The target is the bacterial chromosome partition protein Smc.

Target sequence: MNDTRRKAIAAHLEALSELRSRLESFRDELDDLRTEESDAFEAMPESLQASERGQASEEAASKLEDASSELDDAISAIESAESGLEDAQA

Starting minibinder sequence: MDEEEKISNYQLREILERIIRAFKKLVSIKNLGRNPEALYKLRKRLAKDVIEVLKDSPLPEDFKKEFAERFEELDREIDEEYEEFLEE

Structure prediction before any mutation:
């Protein structure tokens, strides 16, 4: 019983750690795309910045930032869950 | 079940709901940005990675089924949006 519970907690920790690692990599890639979009917008002549294409580029960068922020919050929530499970192992 | 299991399920649901919100933000990008193929591939990989982690996890099967279905639905929406982009 106690050994079974200990193994279950360890398996949950492994799953959370794997998920966190994948989300961290994904968040970093989102930030790269956001930077590319923002840099491309800033490199446009002012007339293109005002166009529908320029405004769509700026909006895409904003939405990529929002998505990255949601992933940061998810990563923090995973870290809290990991800490709680580690305390349960003590 | 006991209190530790209840807390774990609550935290796991919160985590997955945040990932779904991030996914929805990505899908809401109508013009797919300046590098639409890169964005499409990234969104597909996120869905695949989450589903794979859930599949191999010791989480309750009902929980895994619920979230796998939600991510699969978002994955189909991504394909539909990309197909519309290619048709323009």
């Amino acid at each position: 019983m106690n050994d079974t519970r200990r193994k279950a907690i360890a398996a949950h920790l492994e799953a959370l750690s794997e998920l966190r690692s994948r989300l961290e990599s994904f968040r970093d890639e989102l930030d790269d795309l956001r930077t590319e979009e923002s840099d491309a917008f800033e490199a446009m002549p002012e007339s293109l910045q005002a166009s529908e294409r320029g405004q769509a580029s700026e909006e895409a960068a904003s939405k990529l930032e929002d998505a990255s922020s949601e992933l940061d919050d998810a990563i923090s929530a995973i870290e809290s869950a990991e800490s709680g499970l580690e305390d349960a192992q003590a | 079940m006991d209190e530790e299991e209840k807390i774990s399920n609550y935290q796991l649901r919160e985590i997955l709901e945040r990932i779904i919100r991030a996914f929805k933000k990505l899908v809401s990008i109508k013009n797919l940005g300046r590098n639409p193929e890169a964005l499409y591939k990234l969104r597909k990989r996120l869905a695949k990675d989450v589903i794979e982690v859930l599949k191999d996890s010791p989480l309750p099967e009902d929980f895994k089924k619920e979230f796998a279905e939600r991510f699969e639905e978002l994955d189909r929406e991504i394909d539909e949006e990309y197909e519309e982009f290619l048709e323009e």

All structures and changes in binding described here come from computation, not from measurement.

## Mutant 1

Two replacements alter a binder loop: N to S at position 31 and N to R at position 35. N31 rests against target A56, and N35 grazes target E36. Predicted binding is stronger than for the starting sequence, and this mutant becomes the working design. S31 only brushes target A56 and A60, but R35 forms a salt bridge with target E36, and binder L32 now meets target L33. The new charge pair plausibly helps, although neither replacement is tested alone.

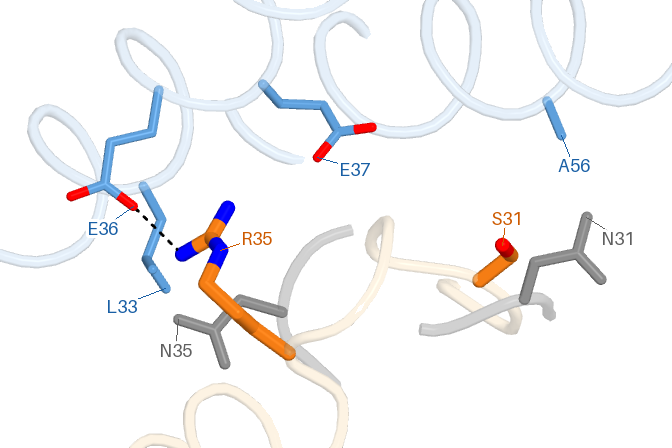
N to R at position 35 and N to S at position 31, with old side chains in gray, new ones in orange, and target L33, E36, E37 and A56 in blue. These views use one predicted model apiece and draw its polar contacts as dashes; a bond that most other predictions lack is treated as absent in the text.

## Mutant 2

R to I at position 21, in the first helix, is combined with E to F at position 52, in the second. The original residues form salt bridges with target E70 and R22, respectively. The modelled interaction gets weaker, and the pair is dropped. I21 still lies against target E70, while F52 hardly reaches target R22. Hydrophobic side chains cannot complement these charges, so losing either or both bridges probably explains the result.

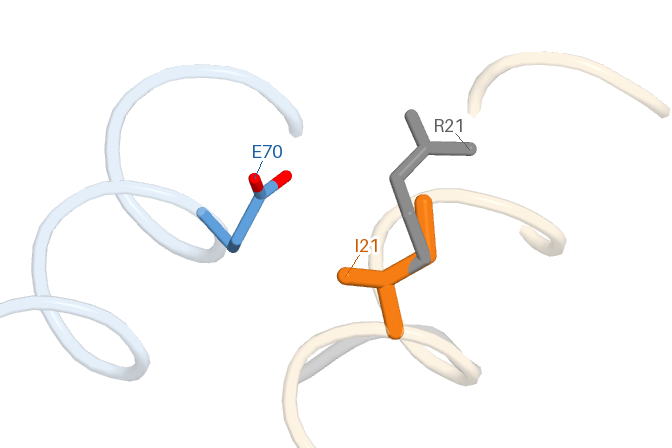
R to I at position 21, beside target E70.

## Mutant 3

This mutant carries R to A at position 35 and R to Q at position 45. In the loop, R35 pairs with target E36; in the second helix, R45 pairs with target E29 and leans on target F26. The combination is expected to reduce affinity and is not kept. A35 makes only marginal contact with target L33, and Q45 has no stable partner. Removing long, positive side chains from this acidic stretch may be responsible, but this mutant alone cannot separate the two positions.

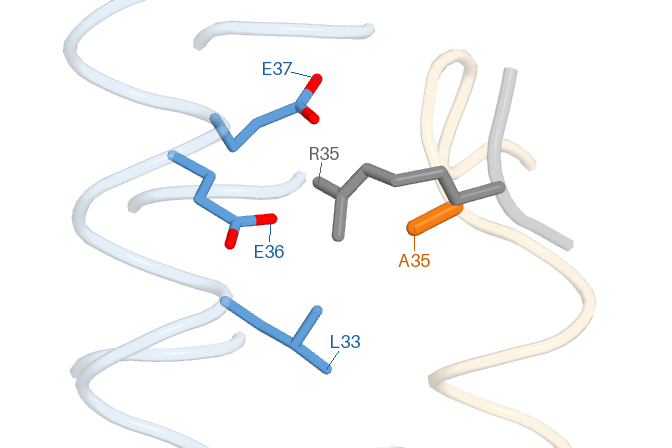
R to A at position 35, with target L33, E36 and E37.

## Mutant 4

The replacement D to K at position 56 affects a second-helix residue with no lasting target contact. It is predicted to be neutral, and the working design keeps D56. K56 forms a salt bridge with target E18 but also approaches the positive target R22, so attraction and repulsion may cancel.

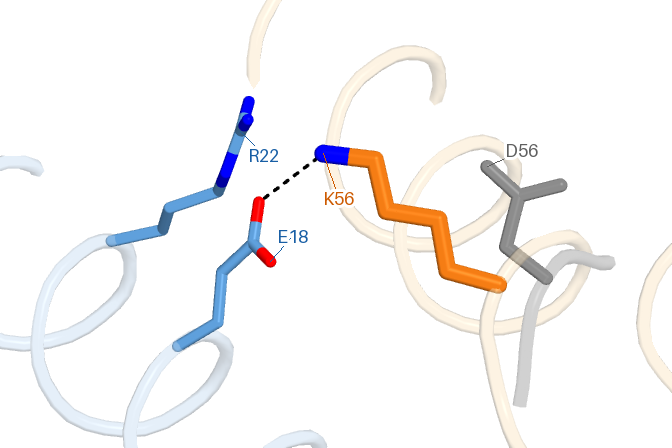
D to K at position 56, with target E18 and R22.

## Mutant 5

In the first helix, R to F at position 18 replaces an arginine that bridges to target E70 and D73 and lies across target D73 and A74. Predicted binding is essentially unchanged, so R18 stays. The ring covers target D73, A74 and A77, while binder I19 loses contact with target L19. Nonpolar packing over the alanines may offset the missing salt bridges.

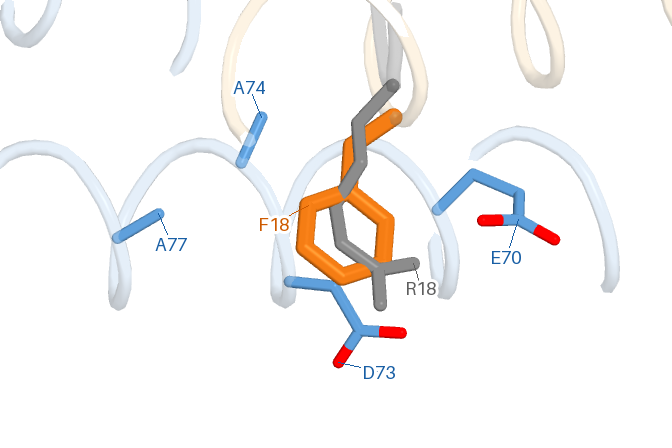
R to F at position 18, with target E70, D73, A74 and A77.

## Mutant 6

I to V at position 7 shortens a first-helix side chain that touches target L16 and A81. The modelled interaction stays about as strong, and the replacement is not adopted. V7 has no persistent contact with the target, which suggests that the packing of I7 contributes little.

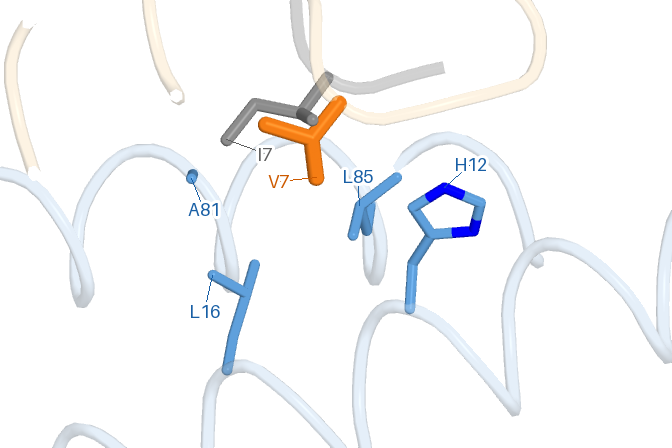
I to V at position 7, with target H12, L16, A81 and L85.

## Mutant 7

L to N at position 26 accompanies R to I at position 45. L26, in the first helix, sits against target L30 and A67, while R45 contacts target F26 and E29. The result is a large predicted loss, and the working design is retained. Neither new residue engages the target steadily. Binder S28 also loses its backbone hydrogen bond to target K63, and binder K25 its salt bridge with target D66. A polar amide is costly to bury among hydrophobic residues, making N26 the likelier cause, though I45 may contribute.

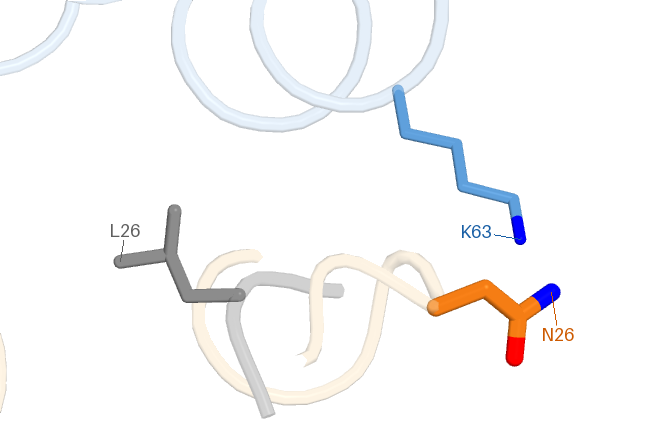
L to N at position 26, with target K63 and the old binder superimposed on the new pose.

## Mutant 8

R to Y at position 18 again replaces the arginine that contacts target E70, D73 and A74. No appreciable change in affinity is expected, and the tyrosine is not carried forward. Y18 lies against target D73 and A74 without salt bridges. As with phenylalanine, an aromatic ring seems able to substitute for the arginine without adding anything overall.

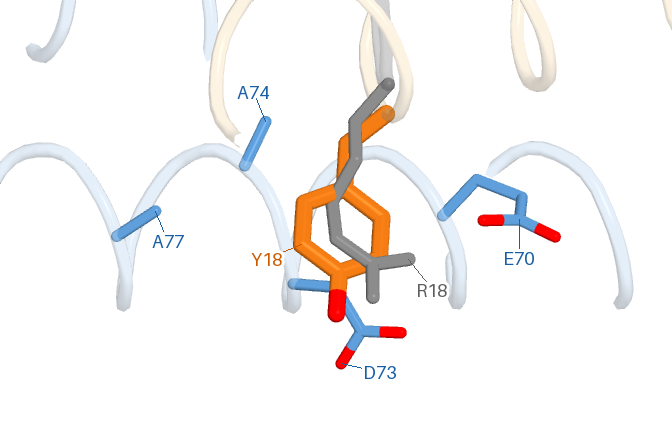
R to Y at position 18, with target E70, D73, A74 and A77.

## Mutant 9

The second helix receives P to A at position 36 and R to Q at position 45. P36 has no regular target partner, whereas R45 contacts target F26 and E29. Together they are predicted to be neutral, and neither is kept. Neither A36 nor Q45 holds a target contact, and binder R35 trades its bridge with target E36 for packing against target L33. Tolerance of Q45 points to A35 as the likelier liability in mutant 3, perhaps because alanine offers neither the bridge nor that packing.

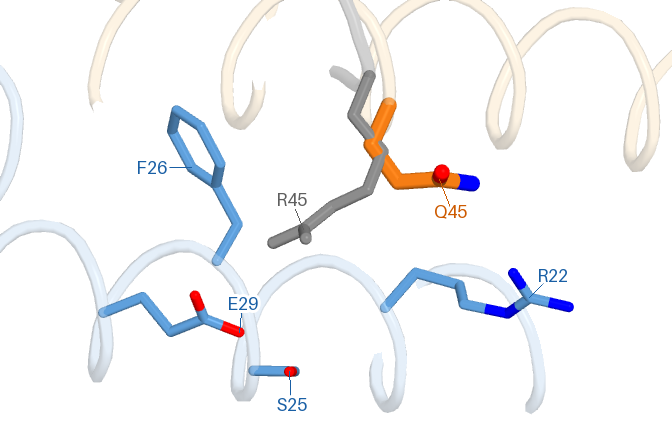
R to Q at position 45, with target R22, S25, F26 and E29.

## Mutant 10

E to R at position 5, in the first helix, is paired with P to V at position 58, in a loop. Binder E5 forms a salt bridge with target R5, and P58 rests on target A11 and H12. Predicted binding is about the same, leaving the working design as it is. The new arginine lies against target A88, and V58 preserves both contacts of the proline. The charge pair appears dispensable, and valine seems to supply a similarly compact nonpolar surface.

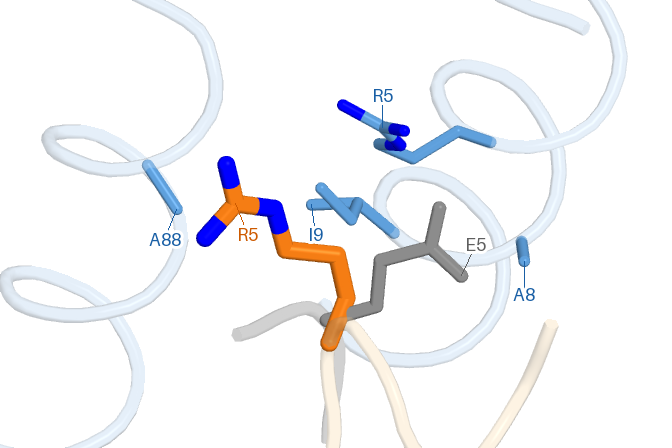
E to R at position 5, with target R5, A8, I9 and A88.

## Mutant 11

R to H at position 45 is made alone, replacing the side chain that touches target F26 and pairs with target E29. There is neither a predicted gain nor a loss, and R45 remains. H45 makes no sustained target contact, which strengthens the inference that the salt bridge at this position adds little.

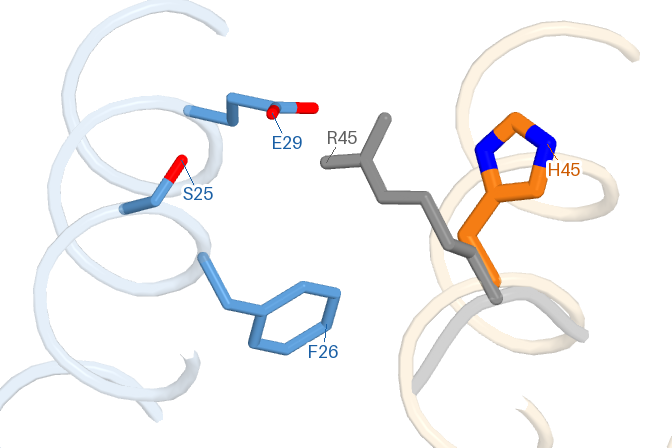
R to H at position 45, with target S25, F26 and E29.

## Mutant 12

Two serines are replaced: S to I at position 8 and S to Y at position 31. S8, in the first helix, has no stable target contact, and S31, in the loop, skims target A56 and A60. The modelled interaction gets stronger, and both replacements enter the working design. I8 packs against target H12 and L85, and neighbouring binder N9 gains a hydrogen bond to target H12, while Y31 only grazes target A60. Added hydrophobic contact at position 8 is the more apparent explanation, but its effect is not isolated.

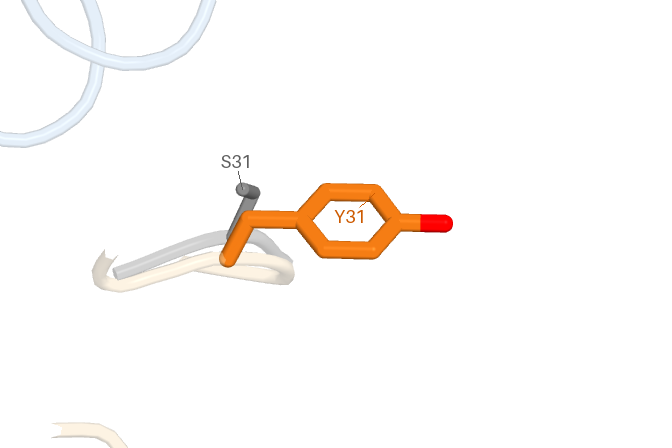
S to Y at position 31, with no target residue near enough to be shown.

## Mutant 13

R to F at position 18 now comes with K to A at position 25, also in the first helix. R18 pairs with target D73 and touches target A74, and K25 lies along target D66 and A67. The combination is predicted to be deleterious and is discarded. F18 again covers target D73, A74 and A77, but A25 reaches only target A67, and the backbone hydrogen bond between binder S28 and target K63 disappears. Since F18 alone is predicted to be neutral in an earlier background, shortening K25 is the more probable cause.

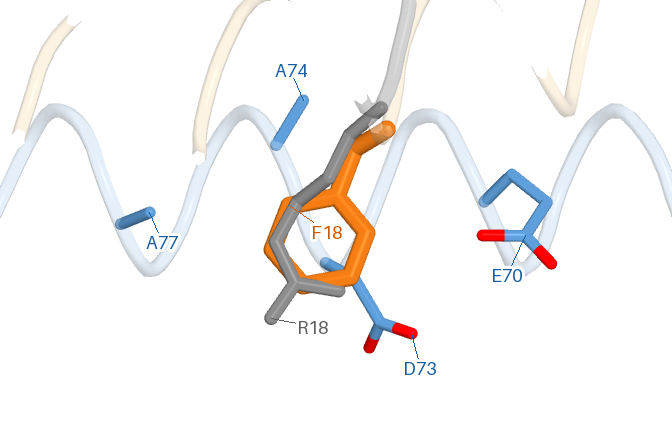
R to F at position 18, shown with target E70, D73, A74 and A77.

## Mutant 14

P to K at position 58 changes the loop residue that sits against target A11 and H12. Predicted binding is weaker, so the proline stays. K58 scarcely contacts target A11, although binder L59 now meets target H12. A flexible, charged side chain probably fits this patch less well than compact, nonpolar proline or valine.

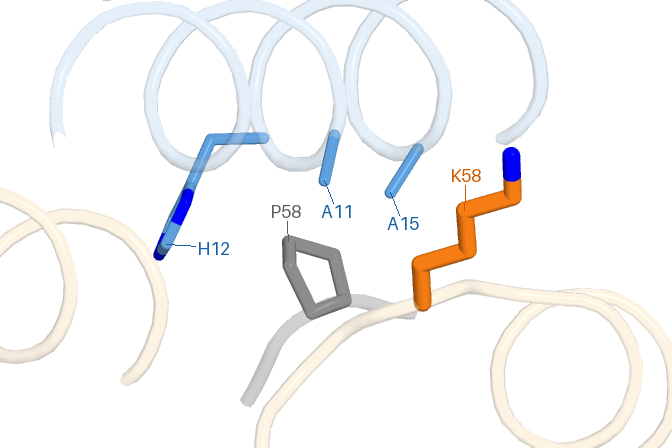
P to K at position 58, with target A11, H12 and A15.

## Mutant 15

In the second helix, R to M at position 43 replaces a residue in faint contact with target F26. The replacement is expected to enhance affinity and joins the working design. M43 touches target F26 just as lightly, so its own contacts do not explain the result. Elsewhere, binder L26 gains contact with target L64 and binder K25 bridges to target D66, while binder N9 and L32 lose contacts with target H12 and L33. Removing a charge beside the hydrophobic interface may let the helices settle more favorably.

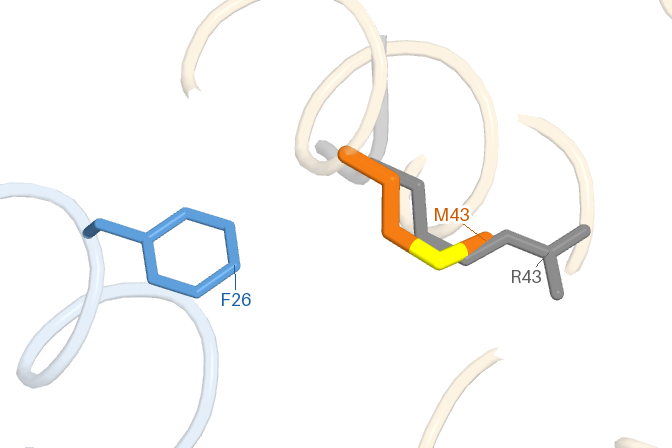
R to M at position 43, near target F26.

## Mutant 16

P to K at position 58 is repeated with M43 present, where P58 still contacts target A11 and H12. The outcome is again a predicted loss, and the lysine is rejected. K58 only brushes target A11. Binder L59 gains contact with target H12 and A15, but binder V53 parts from target A15 and binder L26 from target L64. The agreement between backgrounds supports a preference for a compact nonpolar residue here.

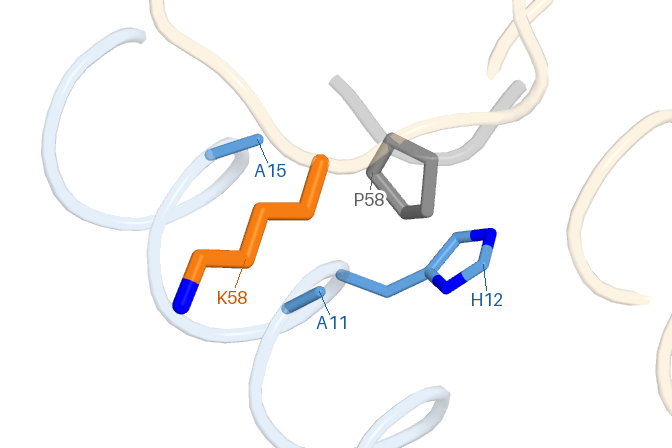
P to K at position 58, shown with target A11, H12 and A15.

## Final design

The best design is mutant 15, whose predicted binding is much stronger than that of the starting sequence and whose interface is modelled with confidence. It carries S to I at position 8, N to Y at position 31 (by way of serine), N to R at position 35 and R to M at position 43.

Final sequence: MDEEEKIINYQLREILERIIRAFKKLVSIKYLGRRPEALYKLMKRLAKDVIEVLKDSPLPEDFKKEFAERFEELDREIDEEYEEFLEE

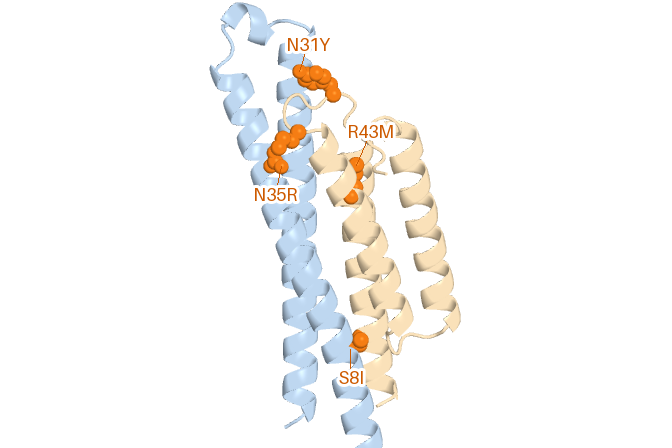
The final complex, with the target in pale blue, the binder in pale orange and side chains that differ from the start as orange spheres.

## What the predictions favor

The predictions favor a hydrophobic binder face bordered by complementary charges. Binder L12, I15, I19, A22, L26, I29, L42 and L46 cover a nonpolar surface that includes target L16, L19, L23, F26, L30, L64 and L71, although of these binder residues only L26 is probed. Isoleucine at position 8 extends this face, and its companion Y31 rests on target A56 and S57 in the final model. Methionine is preferred to arginine at position 43, and a compact nonpolar residue suits position 58.

At the border, the models favor long, positive side chains at binder positions 21, 25 and 35, facing target E70, D66 and E36, and acidic residues near target R22. These preferences are inferred from paired replacements. Not every salt bridge appears necessary, since position 18 accepts aromatic rings and position 45 accepts histidine or glutamine. The predictions argue against a polar residue at position 26, lysine at position 58, alanine at position 25 or 35, and making positions 21 and 52 hydrophobic together.